# Fitting a helical minibinder to a DinB family protein

A histidine, one of several clustered on the target's helices, lay at the centre of this binding site, with a hydrophobic patch beside it and arginines around the rim. The target was a DinB family protein from a Flavobacteriales bacterium, and the binder was a 78-residue minibinder. All structures, and all verdicts on whether a mutation helped binding, were computed rather than measured.

Target sequence: MIAHAQLQFDELLGLVARMEQQDFTAPVPVLSNASISQHLRHILEFYICLMDAEGYTVDYDARKRDKSLETDRDATLTKLRQLRTWIAQQDRDVALTLIADHSYDGSSCERMTTSLFRELAYAFDHAIHHMALLRIGIAQQYPLLLLDPNFGVAPSTIRDRLKCAR

Starting binder sequence: GDDDDDDDDDAEEDRFFEAQYHLMEIFEKNAGNDDALLKALKEFLKKLKNEGFSEEFIEEAKKLMELRLEDLEEAASQ

Backbone model:
């Protein structure tokens, strides 16, 4: 889990580091005018929620919105590096409480036992879906930013490809 | 005032991101099962219409579906 998350952050760092500030924040028509930076912010907010969890409690629905991660490329790079370092320092699993809203009107919440590594897996899968959108947006709007074929590809899919390539 | 307009824009952006995220999740959950994928995509489009998304956004979602299929086919051929 930790190794997969580190590789995911290396892919995100490599993308953002190669983008100009203007392109990072520009609307991308195929993404309904969302920017690359908006997808980055959504990815990072889940990981930030884990890094900043108070009292071993995580609640993704109550996560903070940090607009600098949407508007400032250098701030995004700084946060990416901070999170990658934090992920690398997680050498053992830890019990957490997840607060989940299972009602559509917000009238009830469940408290569930989970773990740091389980929630890192959730944040990783969440990021994979945004990275699939990023692949499409980059291919359509910024094709000279050639992404690695495995950018945003789930580990299970990569393993299947390696088996077939034999 | 302007605060009400700002709040509406933020809520609409969240709806768009949630919808596009769910579309990618549908592809992932139904990988390798074309019949289930097609059914889930049809239900997704119906839900967008029922939840009041504009026809423009629904057509953009269809375009994203086409592009995602092309992306997956190219990745599989590599």
């Amino acid at each position: 889990m930790i190794a997969h998350a580190q590789l995911q952050f290396d892919e995100l760092l490599g993308l953002v580091a190669r983008m100009e500030q203007q392109d990072f924040t520009a609307p991308v028509p195929v993404l309904s005018n969302a920017s690359i930076s908006q997808h980055l912010r959504h990815i990072l907010e889940f990981y930030i929620c884990l890094m900043d969890a108070e009292g071993y409690t995580v609640d993704y629905d109550a996560r903070k919105r940090d607009k600098s991660l949407e508007t400032d490329r250098d701030a995004t790079l700084t946060k990416l590096r901070q999170l990658r370092t934090w992920i690398a320092q997680q050498d053992r699993d830890v019990a957490l409480t997840l607060i989940a809203d299972h009602s559509y009107d917000g009238s009830s919440c469940e408290r569930m036992t989970t773990s740091l590594f389980r929630e890192l897996a959730y944040a990783f899968d969440h990021a994979i879906h945004h990275m699939a959108l990023l692949r499409i947006g980059i291919a359509q709007q910024y094709p000279l930013l050639l992404l690695d074929p495995n950018f945003g590809v789930a580990p299970s899919t990569i393993r299947d490809r390696l088996k077939c390539a034999r | 005032g302007d605060d009400d307009d700002d709040d509406d824009d933020d809520a609409e952006e969240d709806r768009f991101f949630e919808a596009q995220y769910h579309l990618m999740e549908i592809f992932e959950k139904n990988a390798g099962n074309d019949d289930a994928l097609l059914k889930a995509l049809k239900e997704f489009l119906k839900k967008l219409k029922n939840e009041g998304f504009s026809e423009e956004f629904i057509e953009e979602a269809k375009k994203l579906m086409e592009l995602r299929l092309e992306d997956l086919e190219e990745a599989a051929s590599q």

The binder presented two helices. From helix 1, Phe17 lay against target His39 and His42, while Tyr21 and Met24 met the central histidine, target His129. From helix 3, Leu64 and Leu67 covered the hydrophobic patch around target Ile136, and Asp71 paired with target Arg135. Each trial mutated the current lead, the best design up to that point, beginning with this one.

## 1. Leu64Ala and Leu67Phe

The Leu64Ala, Leu67Phe variant was predicted to engage the target far less strongly than the starting design, which remained the current lead. Binder Leu64 had rested against target Val30, Leu133 and Ile136, and Leu67 against target Ile136 and Gln140. The variant could not be placed reliably on the target. Alanine may have left a hollow, or phenylalanine may have crowded the patch, but the trial could not separate the two.

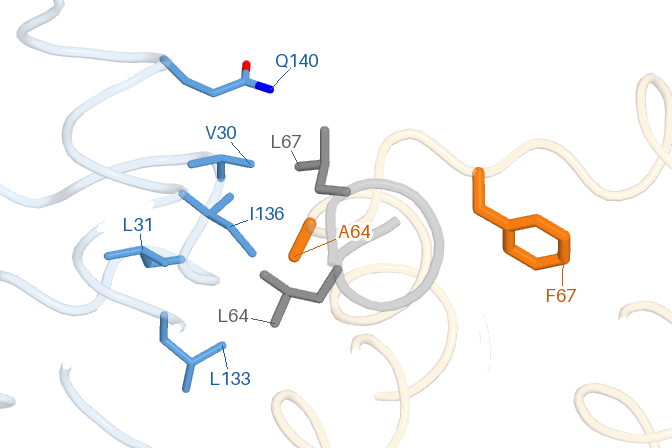
Leu64Ala and Leu67Phe near target Val30, Leu133, Ile136 and Gln140, with old side chains gray, new ones orange and target residues blue. These views use one predicted model apiece and draw its polar contacts as dashes; only those that persist from model to model count as bonds in the text.

## 2. Tyr21Glu, Glu60Asn and Arg68Gln

Tyr21Glu, Glu60Asn and Arg68Gln in the binder were expected to raise affinity, and all three were carried forward. Tyr21 had leaned on target His126 and His129, hydrogen bonding to the latter, whereas Glu21 hydrogen bonded to target His126 and His130. Asn60 preserved a hydrogen bond to target Ser32 and added one to the backbone of target Val30. Gln68 gave up most of the contact with target Ile136 but removed a positive charge from beside target Arg135. Better polar pairing and less repulsion may both have contributed.

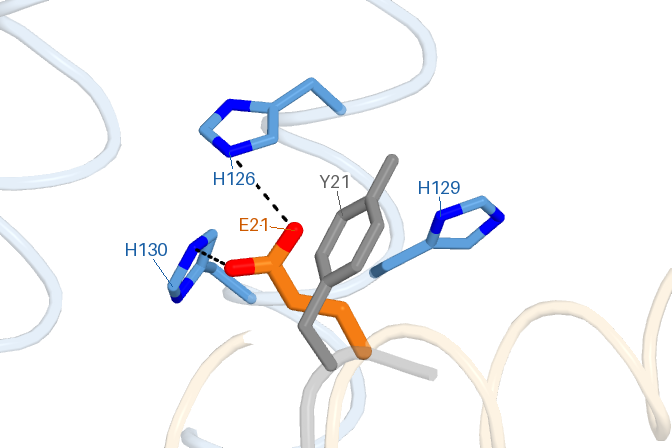
Tyr21Glu beside target His126, His129 and His130.

## 3. Asp10Asn and Leu64Tyr

One mutation on each contact helix, Asp10Asn and Leu64Tyr, together weakened modelled binding greatly, and neither was kept. Asn10 lacked the charge that had paired Asp10 with target Lys67. Tyr64 still met target Leu133 and Ile136 but lost target Val30, and the hydrogen bonds from binder Glu13 to target Gln38 and from binder Gln20 to target Ser32 disappeared. Such scattered losses suggested that the binder had shifted, perhaps to accommodate the ring.

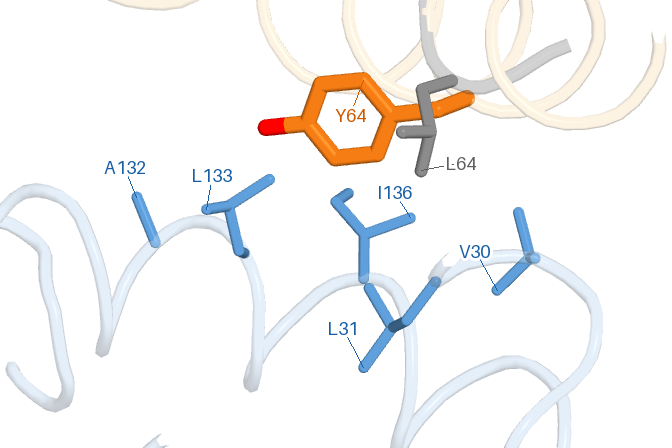
Leu64Tyr among target Val30, Leu133 and Ile136.

## 4. Glu21Ile and Asp71Gly

The variant with Glu21Ile and Asp71Gly behaved in the predictions much like the current lead, which stayed in place. Ile21 exchanged hydrogen bonds for packing against target His129 and His130, illustrating that histidine offers a flat face as well as polar nitrogens. Gly71 lost the salt bridge to target Arg135. Either both changes mattered little or their effects cancelled.

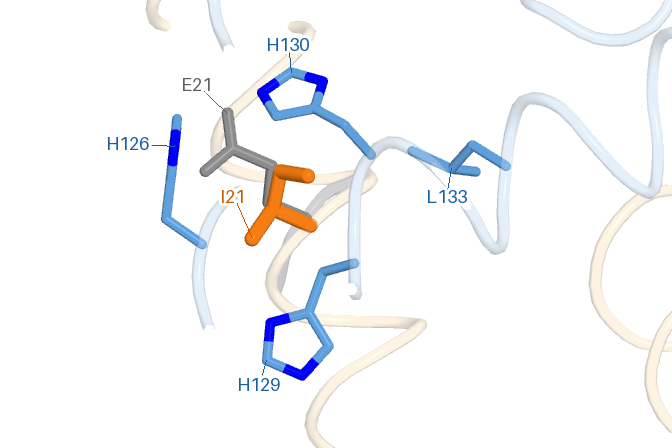
Glu21Ile with target His126, His129, His130 and Leu133.

## 5. Glu28Asp, Asp71Lys and Leu72Phe

The binder was changed by Glu28Asp, Asp71Lys and Leu72Phe. What followed was a predicted impairment, so the set was dropped. Glu28 had hydrogen bonded to target His129 and touched target Ala154, while the shorter Asp28 only grazed the surface. Lys71 found no stable partner and put a positive charge where an acid had paired with target Arg135. Residue 72 stayed at the fringe of target Arg161 in both forms. Shortened reach and charge reversal were plausible causes.

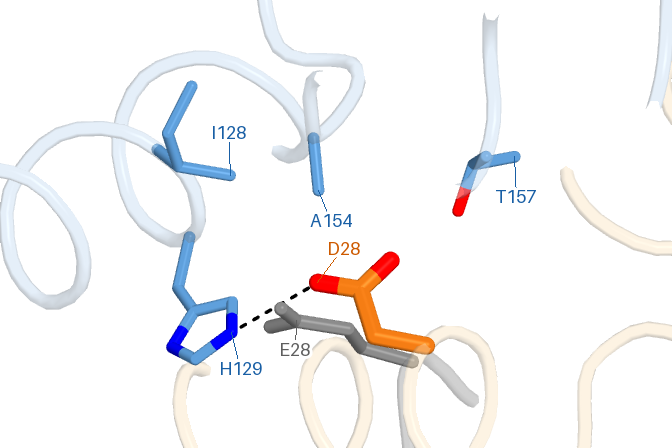
Glu28Asp near target His129, Ala154 and Thr157.

## 6. Met24Leu, Glu25Lys and Leu64Lys

Consider Met24Leu, Glu25Lys and Leu64Lys, which sharply worsened predicted binding and were discarded. Met24 had spanned target His129, Ala132, Leu133 and Ile136, and Glu25 had also touched that histidine. No trustworthy bound arrangement emerged. Burying a lysine in the hydrophobic patch formerly covered by Leu64 would be costly, although the other two mutations could not be cleared.

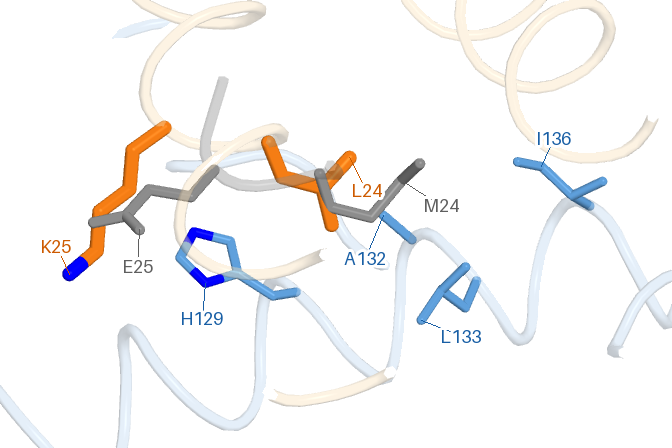
Met24Leu and Glu25Lys, laid onto the earlier design's pose, near target His129, Ala132, Leu133 and Ile136.

## 7. Met24Ile and Ala75Tyr

The Met24Ile, Ala75Tyr variant engaged the target more strongly in the model and became the current lead. Ile24 retained target His129, Ala132 and Leu133 but no longer reached Ile136. Ala75 had scarcely met target Arg161, whereas Tyr75 lay against target Val153 and Arg161 and hydrogen bonded to target Asn150. Binder Glu21 meanwhile traded its bond to target His126 for packing on His129. The tyrosine's extension of the interface seemed the likelier benefit, though this trial did not isolate it.

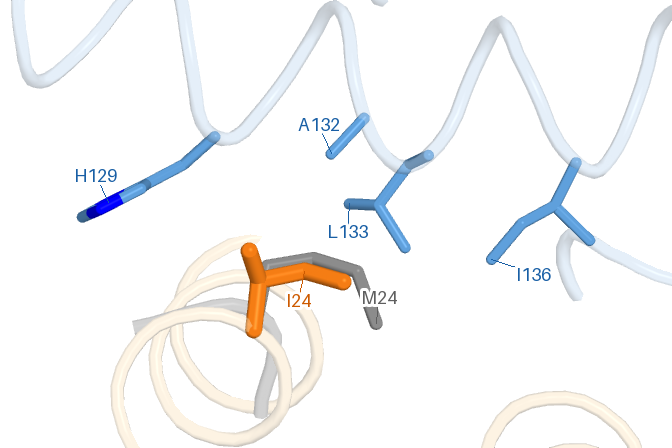
Met24Ile beside target His129, Ala132, Leu133 and Ile136.

## 8. Glu28Asp and Tyr75Phe

Glu28Asp and Tyr75Phe in the binder were expected to lower affinity and were not adopted. This time Asp28 held the hydrogen bond to target His129. Phe75 stayed against target Arg161, but it exchanged target Val153 for Pro149 and, having no hydroxyl, could not bond to target Asn150. The contacts pointed to the value of that hydroxyl, with the caveat that Glu28Asp had also been part of the weaker variant in trial 5.

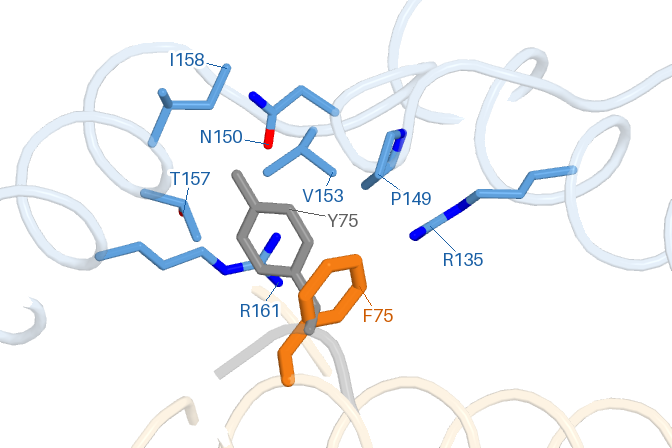
Tyr75Phe among target Pro149, Asn150, Val153 and Arg161.

## 9. Gly32Lys, Lys46Glu and Ser77Ala

Three mutations outside the existing interface, Gly32Lys, Lys46Glu and Ser77Ala, left computed binding about as it was, and the current lead was unchanged. From its loop, Lys32 formed a new salt bridge with target Asp160, while residues 46 and 77 still made no lasting contact. An exposed ion pair often adds little, because water already solvates both charges well.

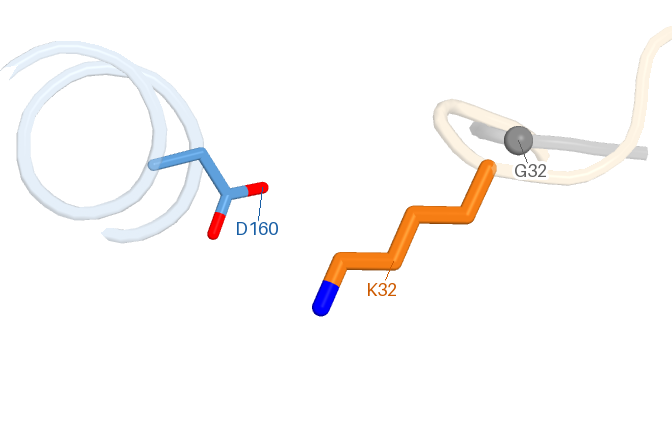
Gly32Lys and target Asp160.

## 10. Phe17Tyr, Glu28Val and Leu64Tyr

The variant with Phe17Tyr, Glu28Val and Leu64Tyr was modelled as a severely compromised binder and was set aside. Phe17 had nestled among target Ala34, Gln38, His39, His42 and His130, where an added hydroxyl might not fit. Valine could not reproduce Glu28's hydrogen bond to target His129, and Tyr64 had already accompanied a large loss. These remained guesses, since the variant had no dependable position on the target.

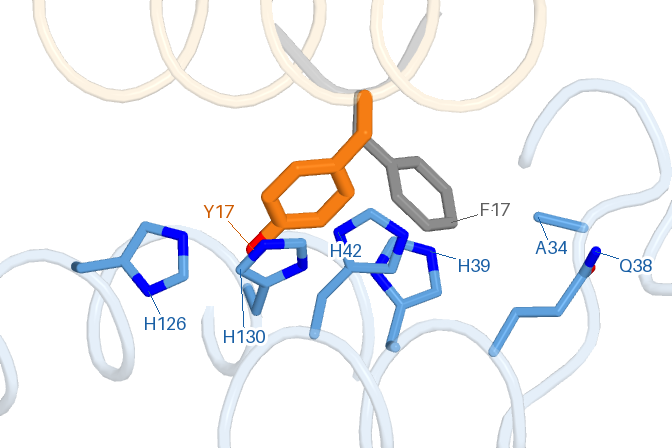
Phe17Tyr, laid onto the earlier design's pose, among target Gln38, His39, His42 and His130.

## 11. Phe17Met and Leu67Asn

The binder received Phe17Met and Leu67Asn. A large predicted loss of binding followed, and neither was retained. Met17 preserved the ring's contacts except that with target Ala34. Asn67 no longer packed against target Ile136 and only brushed target Val30 and Gln140. Hydrogen bonds from binder Glu13 to target His42 and from binder Tyr75 to target Asn150 also vanished. Thinner hydrophobic cover on both helices probably loosened the fit.

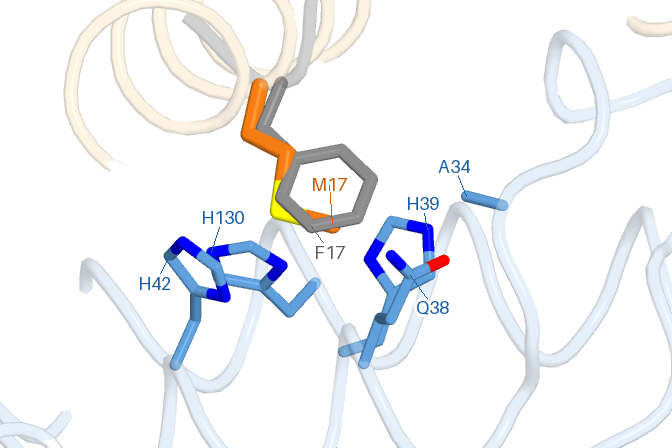
Phe17Met with target Ala34, Gln38, His39, His42 and His130.

## 12. Asp10Tyr, Asp14Tyr and Phe57Ser

Next came Asp10Tyr, Asp14Tyr and Phe57Ser, which made predicted binding far worse and were rejected. In the current lead, Asp10 paired with target Arg41, Asp14 paired with target Arg63 and Arg65, and Phe57 covered target Ser32. The variant's placement was uncertain. Neutral tyrosines could not supply those salt bridges, and serine offered little packing surface, so either loss may have mattered.

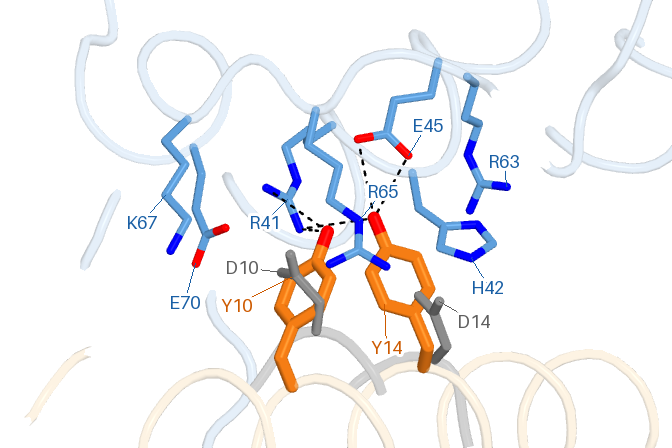
Asp10Tyr and Asp14Tyr near target Arg41, Arg63, Arg65 and Lys67.

## 13. Asn33Asp and Leu64Ile

The Asn33Asp, Leu64Ile variant was computed to engage the target less strongly than the current lead and was not kept. Loop residue 33 had no stable target contact before or after. Leu64 had pressed on target Val30 and Ile136, but Ile64 only skimmed them, and binder Gln20 lost its hydrogen bond to target Ser32. Isoleucine branches closer to the backbone than leucine, which may have given a looser fit in this setting.

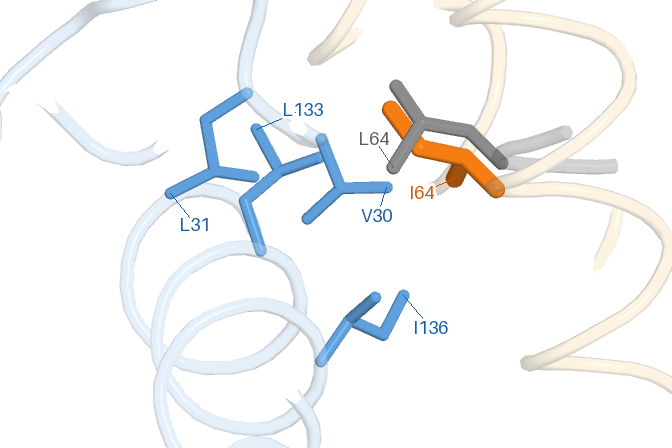
Leu64Ile near target Val30, Leu31, Leu133 and Ile136.

## 14. Leu67Phe and Asp71Pro

Leu67Phe and Asp71Pro in the binder were expected to lower affinity greatly, so the current lead stood. Phe67 kept target Ile136 and Gln140 and added Val30, so its contacts did not explain the drop. Pro71 gave up the salt bridge to target Arg135, and binder Tyr75 lost its bond to target Asn150. Because a variant with glycine at 71 had been tolerated, distortion of helix 3 by proline was a better suspect than the missing charge.

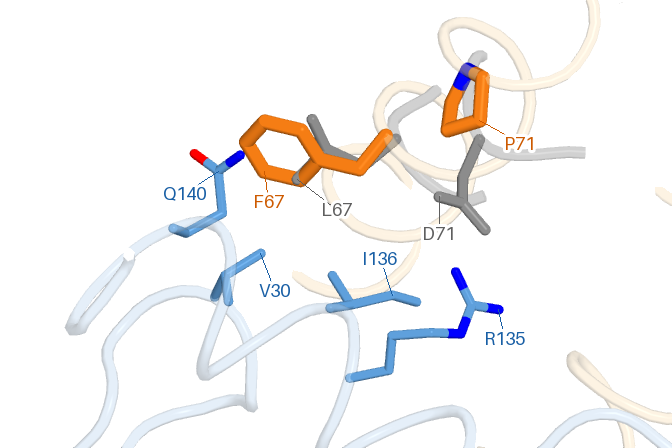
Leu67Phe and Asp71Pro beside target Val30, Arg135, Ile136 and Gln140.

## 15. Asp10His, Glu13Asp and Tyr75Leu

Mutations at both ends of the interface, Asp10His, Glu13Asp and Tyr75Leu, weakened predicted binding severely and were dropped. His10 touched target Arg65 but lost the salt bridge to target Arg41. Asp13 still paired with that arginine, yet lacked Glu13's hydrogen bonds to target Gln38 and His42. Leu75 made only glancing contacts where tyrosine had packed and hydrogen bonded. Both ends appeared to have lost some grip.

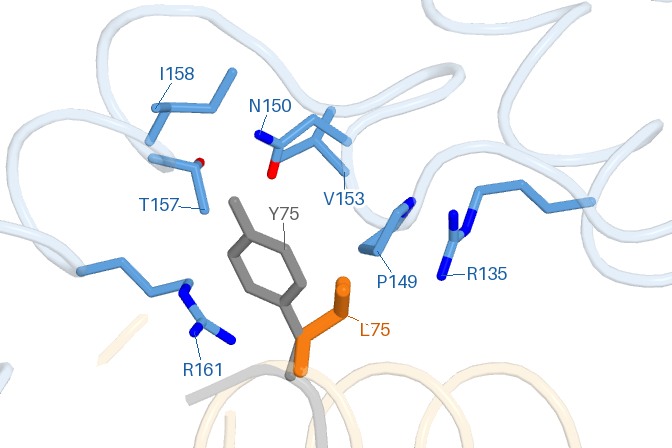
Tyr75Leu among target Pro149, Asn150, Val153 and Arg161.

## 16. Gly32Lys, Leu64Ile and Asp71Phe

The variant with Gly32Lys, Leu64Ile and Asp71Phe behaved as an improved binder in the predictions, and all three mutations were kept. Lys32 again paired with target Asp160, and Ile64 now settled against target Leu133 and Ile136. Phe71 replaced a salt bridge with packing on target Arg135 and Val153, since arginine's flat head and aliphatic stem can both support a ring.

Helix 1 also adjusted. Binder Phe16 gained target Ser32 and Ala34, and Gln20 moved its hydrogen bond to the backbone of target Leu31, while Asp10 lost its bridge to target Arg41 and Glu13 its bond to target Gln38. Lys32 had earlier appeared in a neutral variant and Ile64 in a weaker one, so Phe71 was the likeliest contributor, though it may have needed their company.

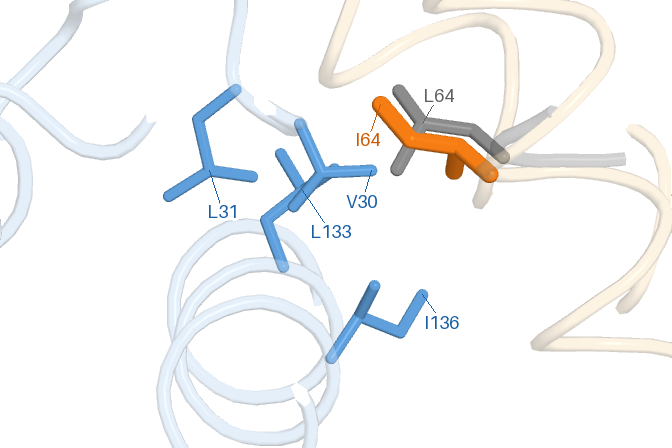
Leu64Ile with target Val30, Leu31, Leu133 and Ile136.

## What the predictions favored

The best design was that of trial 16, predicted to bind far better than the start. It carried Tyr21Glu, Met24Ile, Gly32Lys, Glu60Asn, Leu64Ile, Arg68Gln, Asp71Phe and Ala75Tyr, and its interface was modelled with confidence.

Final binder sequence: GDDDDDDDDDAEEDRFFEAQEHLIEIFEKNAKNDDALLKALKEFLKKLKNEGFSEEFIENAKKIMELQLEFLEEYASQ

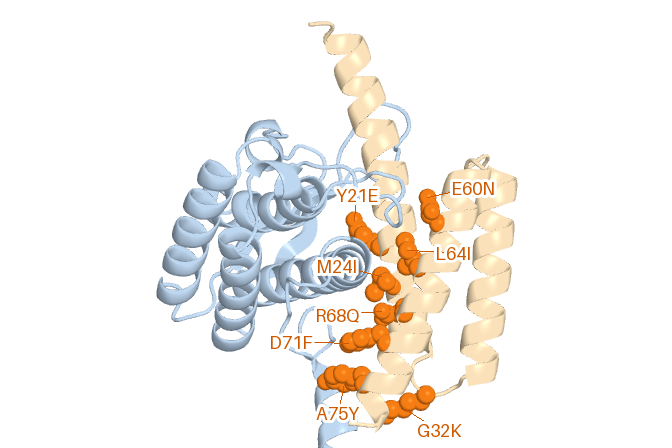
The whole final complex, with the target pale blue, the binder pale orange and side chains that differ from the start as orange spheres.

The predictions favored an aliphatic centre, with binder Ile24, leucine or isoleucine at 64 depending on context, and Leu67 covering the patch around target Leu133 and Ile136. Aromatic rings flanked it: Phe17 by target His39 and His42, Phe71 on target Arg135 and Val153, and Tyr75 reaching target Asn150 and Arg161.

Around this core, the preferred design placed acids at binder 13 and 14 opposite target Arg41, Arg63 and Arg65. Glutamates at 21 and 28 hydrogen bonded to target His130 and His129, although a variant with Ile21 did about as well. Neutral amides served at 60, by the target loop around Val30, and at 68, beside target Arg135.

The predictions disfavored variants with a tiny, charged or aromatic residue at binder 64, a replacement for Phe17, Leu67 or Tyr75, shortened or neutralized acids at 10, 13, 14 or 28, or proline within helix 3. Because every trial combined mutations, these preferences were inferences from groups of changes.